FlgN is a flagellar biosynthesis protein, and the target here was the version from Idiomarina, or possibly one domain of it. The site was a mostly helical surface with an adjoining loop, where a hydrophobic patch lay among charged and polar residues.

Target sequence: MSATATPVPELLQQLADSLDALAVSQQQELQAIVERQHARVAELAEQKAQQLAEVSELDAALREHPESNLLQDDEQLAAQVADIKQQLAAVKHQSAVNERVVQSTLNSIEQLKQTILSSARKDSLTYNAKGKIR

The binder was an antibody Fv with a heavy chain (HC) and a light chain (LC), each numbered sequentially and not by an antibody scheme.

Starting design: VH: QVELVQSGAEVKKPGESLKISCKGSGYTFTDYNIGWVRQAPGKGLEWMGIILLSNGSIRYSPSFQGQVTISADKSISTAYLQWSSLKASDTAMYYCARVVGERSSYYFDYWGQGTLVTVSS VL: DIALTQPASVSGSPGQSITISCTGTSSDILDFDSVSWYQQHPGKAPKLMIYEVSKRPSGVSNRFSGSKSGNTASLTISGLQAEDEADYYCSSDEFLGGHIVFGGGTKLTVL

Computed backbone of the complex, before any changes:
Amino acid sequence: MSATATPVPELLQQLADSLDALAVSQQQELQAIVERQHARVAELAEQKAQQLAEVSELDAALREHPESNLLQDDEQLAAQVADIKQQLAAVKHQSAVNERVVQSTLNSIEQLKQTILSSARKDSLTYNAKGKIR
Amino acid sequence: QVELVQSGAEVKKPGESLKISCKGSGYTFTDYNIGWVRQAPGKGLEWMGIILLSNGSIRYSPSFQGQVTISADKSISTAYLQWSSLKASDTAMYYCARVVGERSSYYFDYWGQGTLVTVSS
Amino acid sequence: DIALTQPASVSGSPGQSITISCTGTSSDILDFDSVSWYQQHPGKAPKLMIYEVSKRPSGVSNRFSGSKSGNTASLTISGLQAEDEADYYCSSDEFLGGHIVFGGGTKLTVL
Repeated sequence: MSATATPVPELLQQLADSLDALAVSQQQELQAIVERQHARVAELAEQKAQQLAEVSELDAALREHPESNLLQDDEQLAAQVADIKQQLAAVKHQSAVNERVVQSTLNSIEQLKQTILSSARKDSLTYNAKGKIR
Repeated sequence: QVELVQSGAEVKKPGESLKISCKGSGYTFTDYNIGWVRQAPGKGLEWMGIILLSNGSIRYSPSFQGQVTISADKSISTAYLQWSSLKASDTAMYYCARVVGERSSYYFDYWGQGTLVTVSS
Repeated sequence: DIALTQPASVSGSPGQSITISCTGTSSDILDFDSVSWYQQHPGKAPKLMIYEVSKRPSGVSNRFSGSKSGNTASLTISGLQAEDEADYYCSSDEFLGGHIVFGGGTKLTVL
């Protein structure tokens, strides 16, 4: 074993922790999207990118680990791998949910724009420059 | 310049043992990994396993674990694939390939010419 | 279990562009693992055409390009030529464990 290699169980725990942190960021992102906090959404997008990069680095460290066979051969570690895969699936599901919410919000804004434009065309002669109906 | 040369075709009977080889040249052998890929006649590619030449770690596809042995002799830049008891279903082309990996992926940049193994009564 | 699904065959005429798809049965593979593509002519060893979704190794024509959207990777061949007729395989790595998976292969016919 290399003196510089982090033990497999420690890497698995770090990976589980990183996925937990990413899931928390996704919940915060969902709330920010719904509340139209555009600066917060941008901040969380960058935070999530960093967390995802960390997840990818931990996965790479595990696959090239001198004892990477333990992920298949050790019964308890294989069970932890299965749990972490379920964590990842949940993260990917939440990513799809958040993307759908963004699209729904954008579609609602577009419909509001069309409603406003339609009303302005019908009553354009009665509206003043401030956009109020008298 | 990078070359992987595999041992010649084999015709065997069920129950016989076999060890085929893959010799790398034109590069530092231990800087890369070696993967083994099977292709049954008329079928697609199947990953069998990989040996990490830097540390000797070996990983098998679940379908092949316990069925074959992967090994290497670093002193002669050679990787091996070995069966203790061949079956007719082992009839296939076997490729070795050099594995390149950035942290998040593996891919096979150079392939050996293949070793045809025919197992028949 | 992780699988990569490819169409069994695609065809095109010389000069056309064609696209071969590679779809994961689980989005986990394609979100974290890079996709690579291999060309195999009959009786020959596979040849790496694309790695890390869209990168070309030295010596591979820029007529070959790769992309990814959601859980689907695509290999696009522009300016189709007779020598492009071959089998094409996608490959990806499974998250954790480093299990490598090949797609079932696509036979490209140039008409």

All structures and effects on binding came from a computer model, and none was measured. At the start, the LC's CDR-L3 loop covered the hydrophobic patch, CDR-L1 lay beside it, and the HC reached the target's Arg63 to Ser68 stretch. Each mutant was made from the running best and compared with it.

## Mutant 1: HC Asn55 and LC Ser27

The substitutions were HC asparagine 55 to leucine and LC serine 27 to aspartate. The asparagine had rested against target Pro66, while the serine only grazed target Lys92.

Predicted affinity fell, and the starting design was retained. HC Leu55 spread across target Glu64, His65 and Pro66, and LC Asp27 lay against Lys92 without forming a salt bridge. Leucine may have suited that fairly polar stretch poorly, although the contacts did not show which change was responsible.

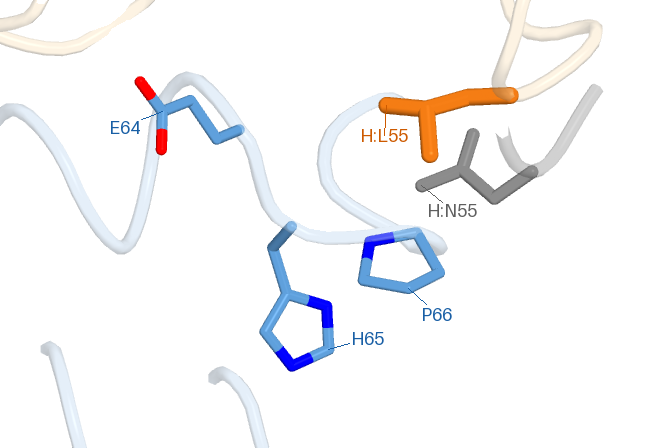
HC asparagine 55 (gray) to leucine (orange), with target Glu64, His65 and Pro66 in blue. In every panel, a dashed line is a polar contact in that particular model; the discussion ignores those that don't recur across predictions.

## Mutant 2: LC Phe32 and Phe95

Two LC rings each received a hydroxyl: phenylalanine 32 to tyrosine and phenylalanine 95 to tyrosine. Both had touched target Val55, and Phe95 also met Leu15, Asp59 and Leu88.

This mutant underperformed in silico and was set aside. The model could not place it reliably on the target. Burying a hydroxyl without a hydrogen-bond partner is costly, which could have mattered at either position.

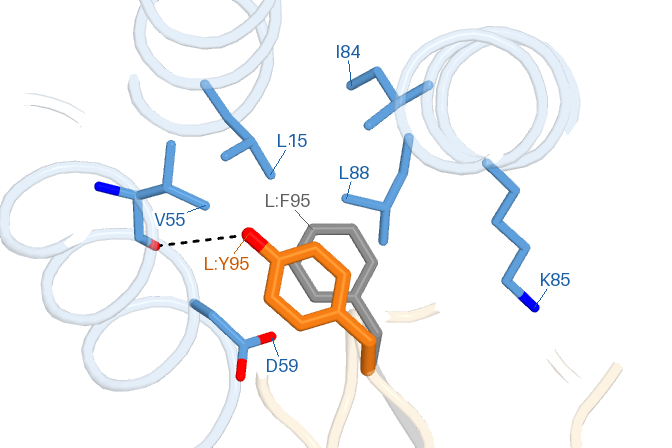
LC phenylalanine 95 to tyrosine, with target Leu15, Val55, Asp59 and Leu88.

## Mutant 3: LC Leu96

The only substitution was LC leucine 96 to histidine. The leucine had nestled among target Leu15, Leu62, Val81 and Ile84, with its backbone hydrogen-bonded to Asp59.

By the model, the mutant was far less likely to bind, so the leucine stayed. No dependable binding geometry emerged. Histidine's polar ring probably made a poor match for a pocket lined with aliphatic side chains.

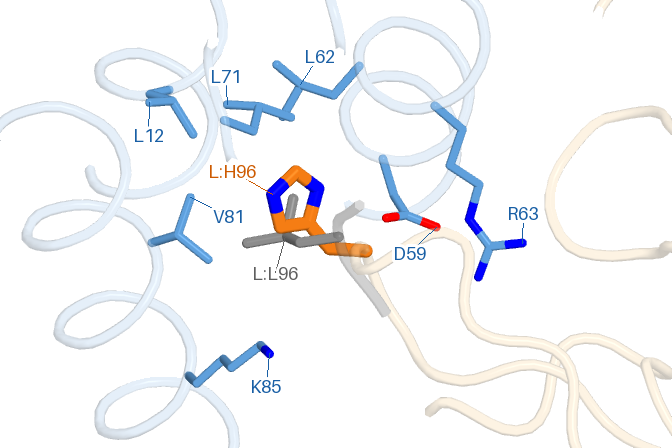
LC leucine 96 to histidine, with target Asp59, Leu62, Leu71 and Val81.

## Mutant 4: LC Asp28 and Gly97

This mutant combined LC aspartate 28 to glycine with LC glycine 97 to isoleucine. The old residues had made only glancing contact, with target Lys92 and Leu71 respectively.

Predicted affinity rose, and the mutant became the running best. LC Ile97 pressed against target Leu62, Leu71 and Val81 and made a backbone hydrogen bond to Asp59. LC Gly28 had no consistent contact, and HC Arg59 lost its hold on target Arg63. Covering more hydrophobic surface was a plausible benefit, but neither substitution was tested alone.

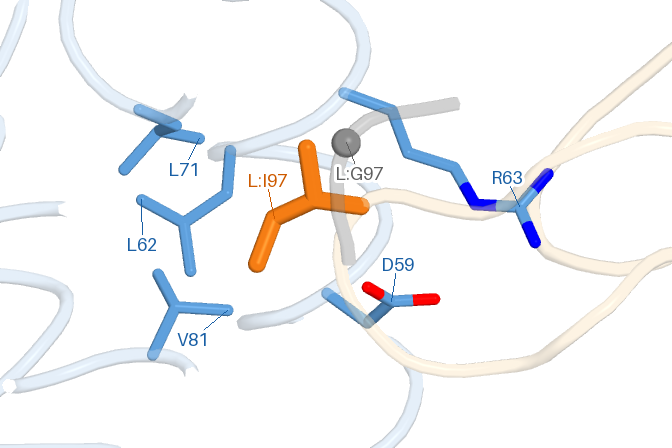
LC glycine 97 to isoleucine, with target Asp59, Leu62, Leu71 and Val81.

## Mutant 5: HC Tyr106 and LC Glu94

HC tyrosine 106 to tryptophan was paired with LC glutamate 94 to lysine. The tyrosine had leaned on target Arg63 and hydrogen-bonded to Glu64. The glutamate had formed a salt bridge with target Lys85 and a backbone hydrogen bond to Arg63.

The pair underperformed by a wide margin in silico and was dropped. Its placement was uncertain, but the charge reversal presumably turned attraction to Lys85 into repulsion. Tryptophan also added bulk and removed the tyrosine hydroxyl, so either could have contributed.

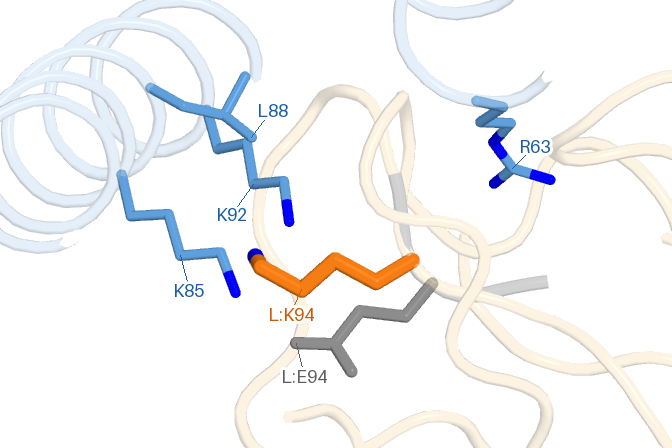
LC glutamate 94 to lysine, laid onto the earlier design's pose, with target Arg63, Lys85, Leu88 and Lys92.

## Mutant 6: LC Leu96

Here the single change was LC leucine 96 to isoleucine. In the running best, the leucine touched target Leu15, Ile84 and Lys85, and its backbone bonded to Asp59.

The mutant outperformed the running best in silico and replaced it. Ile96 kept the backbone bond and contacted target Leu15, Leu62, Leu71, Val81 and Ile84. HC Arg59 regained its bond to the target's Arg63 backbone, while LC Phe32 and Glu94 settled against target Leu88 and Lys85 respectively. Since the two isomers are similarly hydrophobic, the gain likely came from shape.

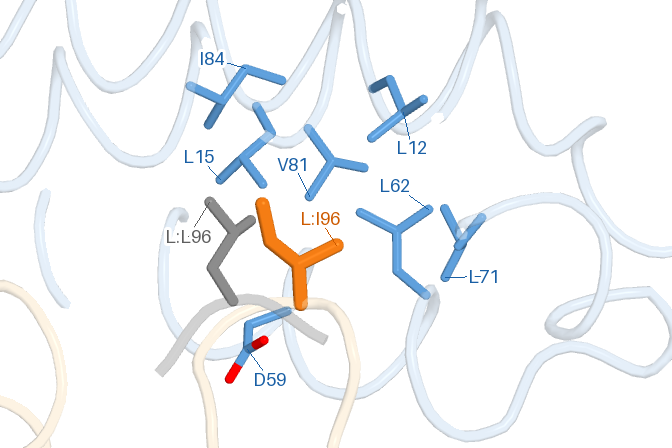
LC leucine 96 to isoleucine, with target Leu15, Leu62, Leu71, Val81 and Ile84.

## Mutant 7: HC Ser104 and LC Ile29

The changes were HC serine 104 to phenylalanine and LC isoleucine 29 to leucine. The serine, in CDR-H3, had hydrogen-bonded to target Asp59 and the backbone of Ser56. The isoleucine had no regular partner on the target.

Predicted affinity fell sharply, and neither was kept. HC Phe104 still touched Ser56 and Asp59 but made neither bond, and LC Phe32 lost target Val55. The missing hydroxyl was a plausible cause, though LC Leu29 might also have disturbed its loop.

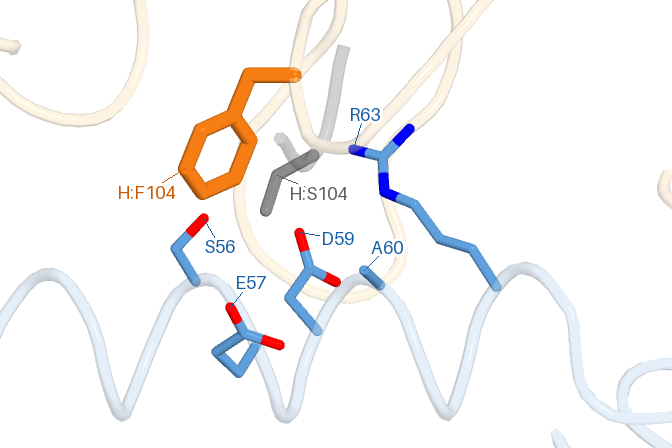
HC serine 104 to phenylalanine, with target Ser56, Asp59 and Ala60.

## Mutant 8: HC Ser104 and LC His99

HC serine 104 to threonine came with LC histidine 99 to asparagine. Both old residues had made hydrogen bonds, the serine to target Ser56 and Asp59, and the histidine to target Gln72.

The model judged this mutant much less likely to bind, leaving the running best unchanged. Neither new residue held a lasting contact, and the antibody shifted, bringing HC Arg59 near the likewise positive target Arg63. Threonine's extra methyl may have crowded the helix, or asparagine may have fallen short of Gln72.

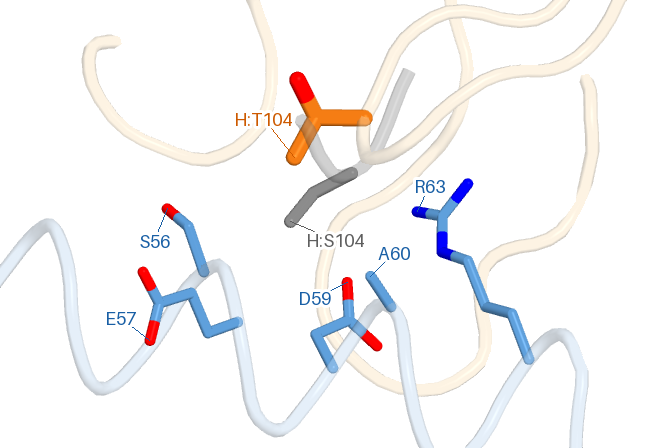
HC serine 104 to threonine, with target Ser56, Asp59 and Arg63.

## Mutant 9: LC Asp31 and Ile96

This mutant carried LC aspartate 31 to lysine and LC isoleucine 96 to tryptophan. The aspartate had lain against target Lys92, and the isoleucine had filled the pocket around Leu15, Leu62 and Val81.

A large fall in predicted affinity ruled the pair out, and the model found no trustworthy pose. Tryptophan was probably too large for the pocket, while the new lysine may have repelled Lys92.

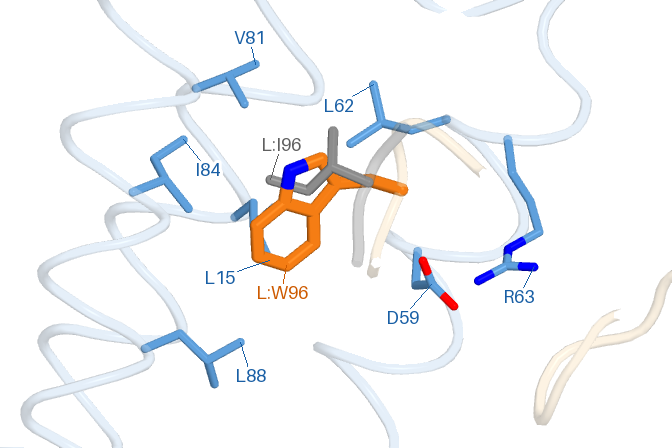
LC isoleucine 96 to tryptophan, with target Leu15, Leu62, Val81 and Ile84.

## Mutant 10: LC His99

LC histidine 99 to phenylalanine was tested alone. The histidine had hydrogen-bonded to target Gln72.

In silico, the mutant greatly underperformed, and histidine was retained. Phe99 only brushed target Gln72 and Lys85. The antibody moved, losing contacts that included the bond from HC Arg59 to the target's Arg63 backbone. This suggested that the position needed a well-placed polar group, which a plain aromatic ring could not supply.

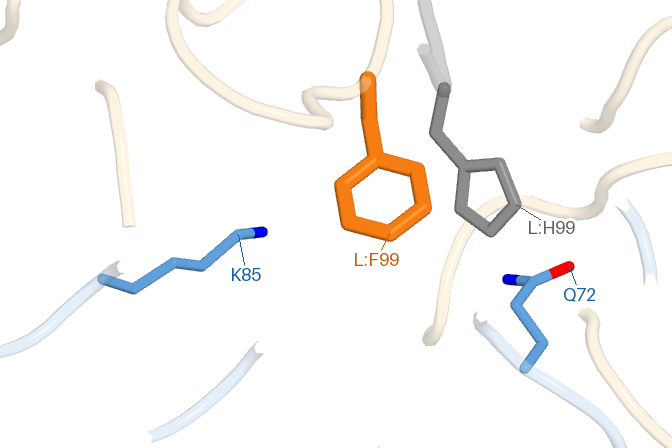
LC histidine 99 to phenylalanine, with target Gln72 and Lys85.

## Mutant 11: HC Val99 and LC Gly28

HC valine 99 to isoleucine accompanied LC glycine 28 to aspartate, a return to the starting residue. The valine had no stable target contact, and the glycine just reached target Lys92.

This mutant was more likely to bind, by the model, and became the running best. LC Asp28 now formed a salt bridge with target Lys85, while LC Phe32 lost target Leu88. The charge pairing may have helped, but an indirect effect of HC Ile99, which also lacked a stable contact, could not be excluded.

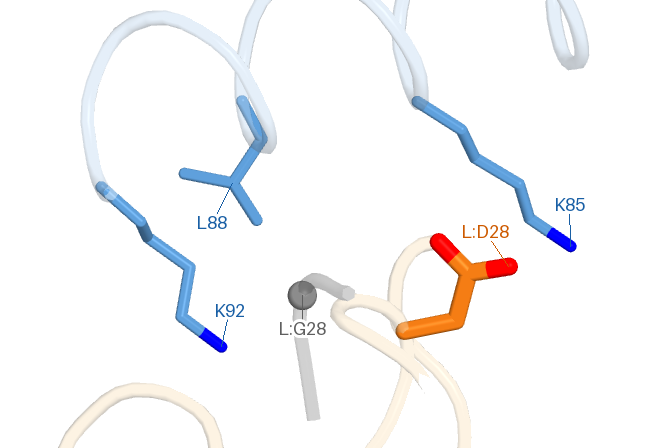
LC glycine 28 to aspartate, with target Lys85, Leu88 and Lys92.

## Mutant 12: LC Phe95

The substitution was LC phenylalanine 95 to tryptophan. The phenylalanine had sat among target Leu15, Val55, Asp59, Ile84, Lys85 and Leu88.

Predicted affinity fell steeply, so the change was discarded. Trp95 kept target Val55 and Leu88 but otherwise moved toward Leu52 and Ser56. As the pose changed, LC Asp28 traded target Lys85 for Lys92, and LC Ile96 lost Leu71. The larger ring apparently could not occupy the same seat.

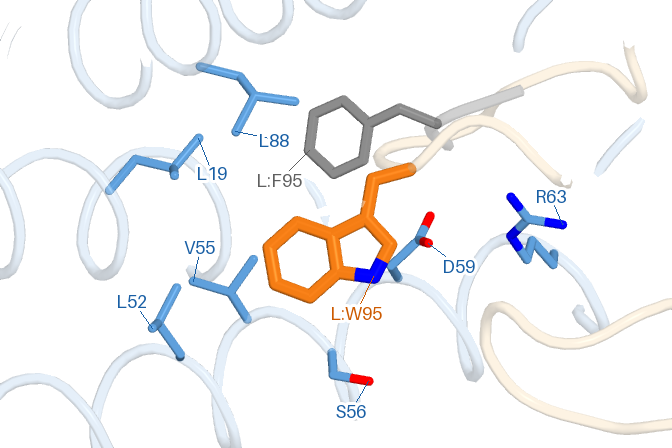
LC phenylalanine 95 to tryptophan, with target Leu52, Val55, Ser56 and Leu88.

## Mutant 13: HC Ser104 and LC Phe95

HC serine 104 to arginine was combined with LC phenylalanine 95 to asparagine. The serine had touched target Ser56 and bonded to Asp59, while the ring had covered Leu15, Val55 and their neighbors.

The mutant fell far behind the running best in silico and was not kept. In a displaced pose, HC Arg104 hydrogen-bonded only to Ser56, and LC Asn95 skimmed target Arg63 and Leu88. Losing the hydrophobic packing, the Asp59 bond or both could have accounted for the result.

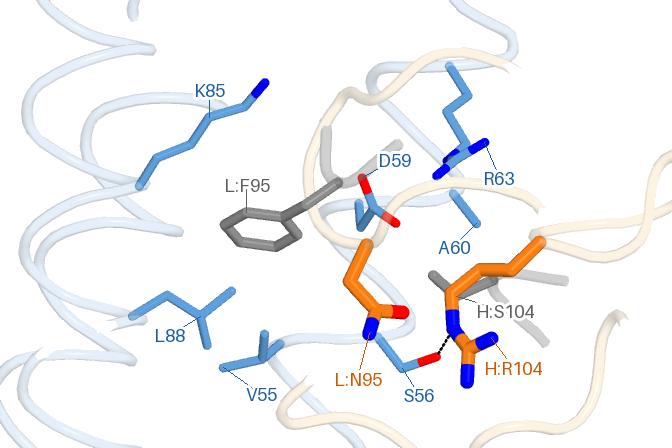
LC phenylalanine 95 to asparagine and HC serine 104 to arginine, with target Val55, Ser56, Asp59, Arg63 and Leu88.

## Mutant 14: LC Ser27 and Ile29

Both changes lay in CDR-L1: LC serine 27 to glutamate and isoleucine 29 to lysine. The serine had touched target Ala89 and bonded through its backbone to Lys92, which the isoleucine scarcely reached.

Binding became far less likely, by the model, and the running best stood. LC Glu27 only grazed Lys92, LC Lys29 found no steady partner, and the salt bridge from LC Asp28 to target Lys85 disappeared. Either long, charged side chain may have unsettled the loop.

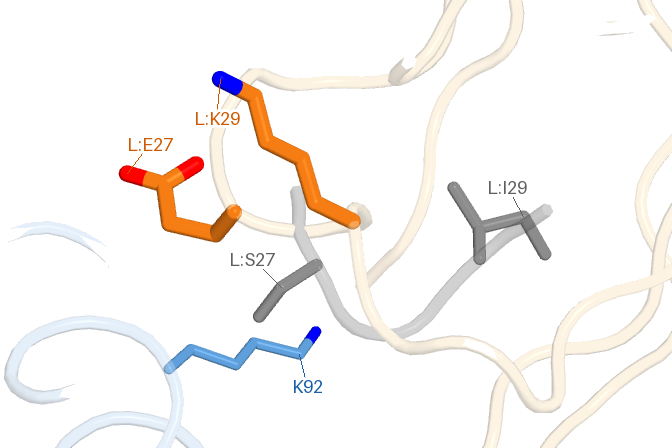
LC serine 27 to glutamate and isoleucine 29 to lysine near target Lys92, with the old binder laid onto the new pose.

## Mutant 15: HC Asn55 and LC Glu94

The substitutions were HC asparagine 55 to arginine and LC glutamate 94 to tyrosine. The asparagine had contacted target Met1 and Pro66 and bonded to the Glu64 backbone. The glutamate had paired with target Lys85 and made a backbone bond to Arg63.

Predicted affinity dropped heavily, and both were rejected. The model gave no reliable arrangement of the complex. Tyrosine could not preserve the salt bridge, and arginine may have been too long for the asparagine's place.

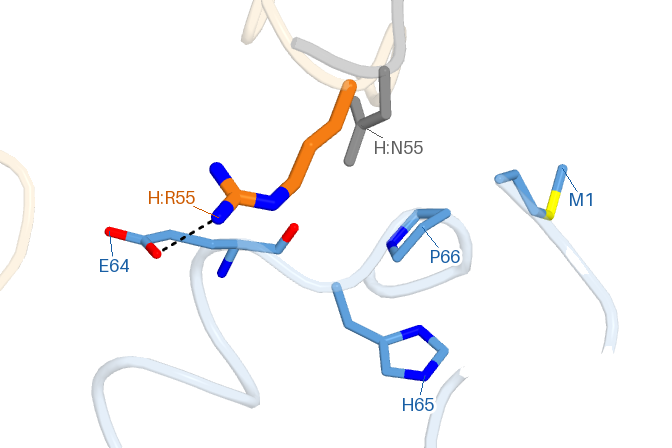
HC asparagine 55 to arginine, with target Met1, Glu64, His65 and Pro66.

## Mutant 16: HC Asn55 and LC Phe32

HC asparagine 55 to glutamate was paired with LC phenylalanine 32 to valine. The asparagine had engaged target Met1, Glu64 and Pro66, and the phenylalanine had rested on target Val55 and Ser56.

This mutant underperformed in silico and was not carried forward. HC Glu55 made only faint contact with target Glu64 to Pro66, as did LC Val32 with Ser56. LC Asp28 lost its Lys85 salt bridge, and LC Phe95 lost target Ile84. Repulsion from Glu64 and valine's shorter reach were both possible causes.

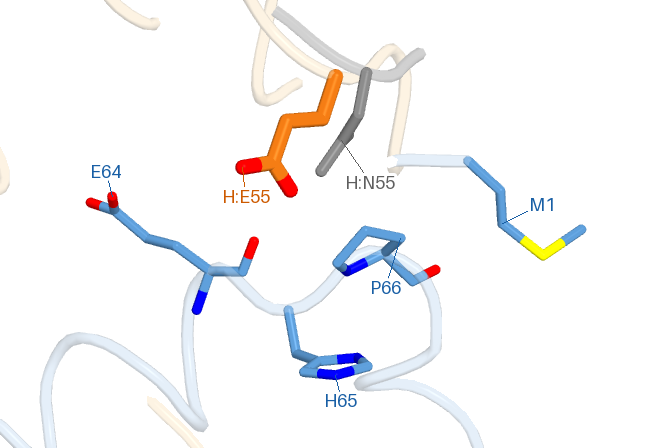
HC asparagine 55 to glutamate, with target Met1, Glu64, His65 and Pro66.

## The overall best and what the predictions favored

Mutant 11 ranked highest, with predicted affinity far above that of the start. It differed by HC Ile99, LC Ile96 and LC Ile97, since LC Asp28 had been restored.

Final design: VH: QVELVQSGAEVKKPGESLKISCKGSGYTFTDYNIGWVRQAPGKGLEWMGIILLSNGSIRYSPSFQGQVTISADKSISTAYLQWSSLKASDTAMYYCARIVGERSSYYFDYWGQGTLVTVSS VL: DIALTQPASVSGSPGQSITISCTGTSSDILDFDSVSWYQQHPGKAPKLMIYEVSKRPSGVSNRFSGSKSGNTASLTISGLQAEDEADYYCSSDEFIIGHIVFGGGTKLTVL

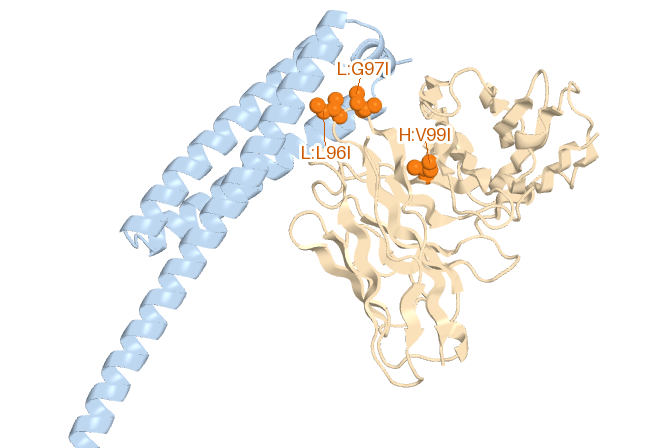
The final complex, with the target pale blue, the binder pale orange and side chains that differ from the start as orange spheres.

The predictions favored a closely fitted hydrophobic CDR-L3, with LC Phe95, Ile96 and Ile97 over the target patch around Leu15, Val55, Leu62, Val81, Ile84 and Leu88. Single substitutions gave the clearest evidence: phenylalanine over tryptophan at LC 95, isoleucine over leucine and leucine over histidine at LC 96, and histidine over phenylalanine at LC 99, facing target Gln72.

Around that core, the evidence came from paired changes and modelled contacts and was less certain. It favored acidic residues opposite the target's basic ones: LC Asp28 and Glu94 at Lys85, LC Asp31 at Lys92, and the unvaried LC Asp93 at Arg63. It also favored compact polar residues at HC 55, HC 104 and LC 27, and phenylalanine at LC 32. By the model, the things to avoid were polar or oversized side chains in the hydrophobic patch, positive charges near the target's lysines, and extra bulk where a small residue already made a hydrogen bond.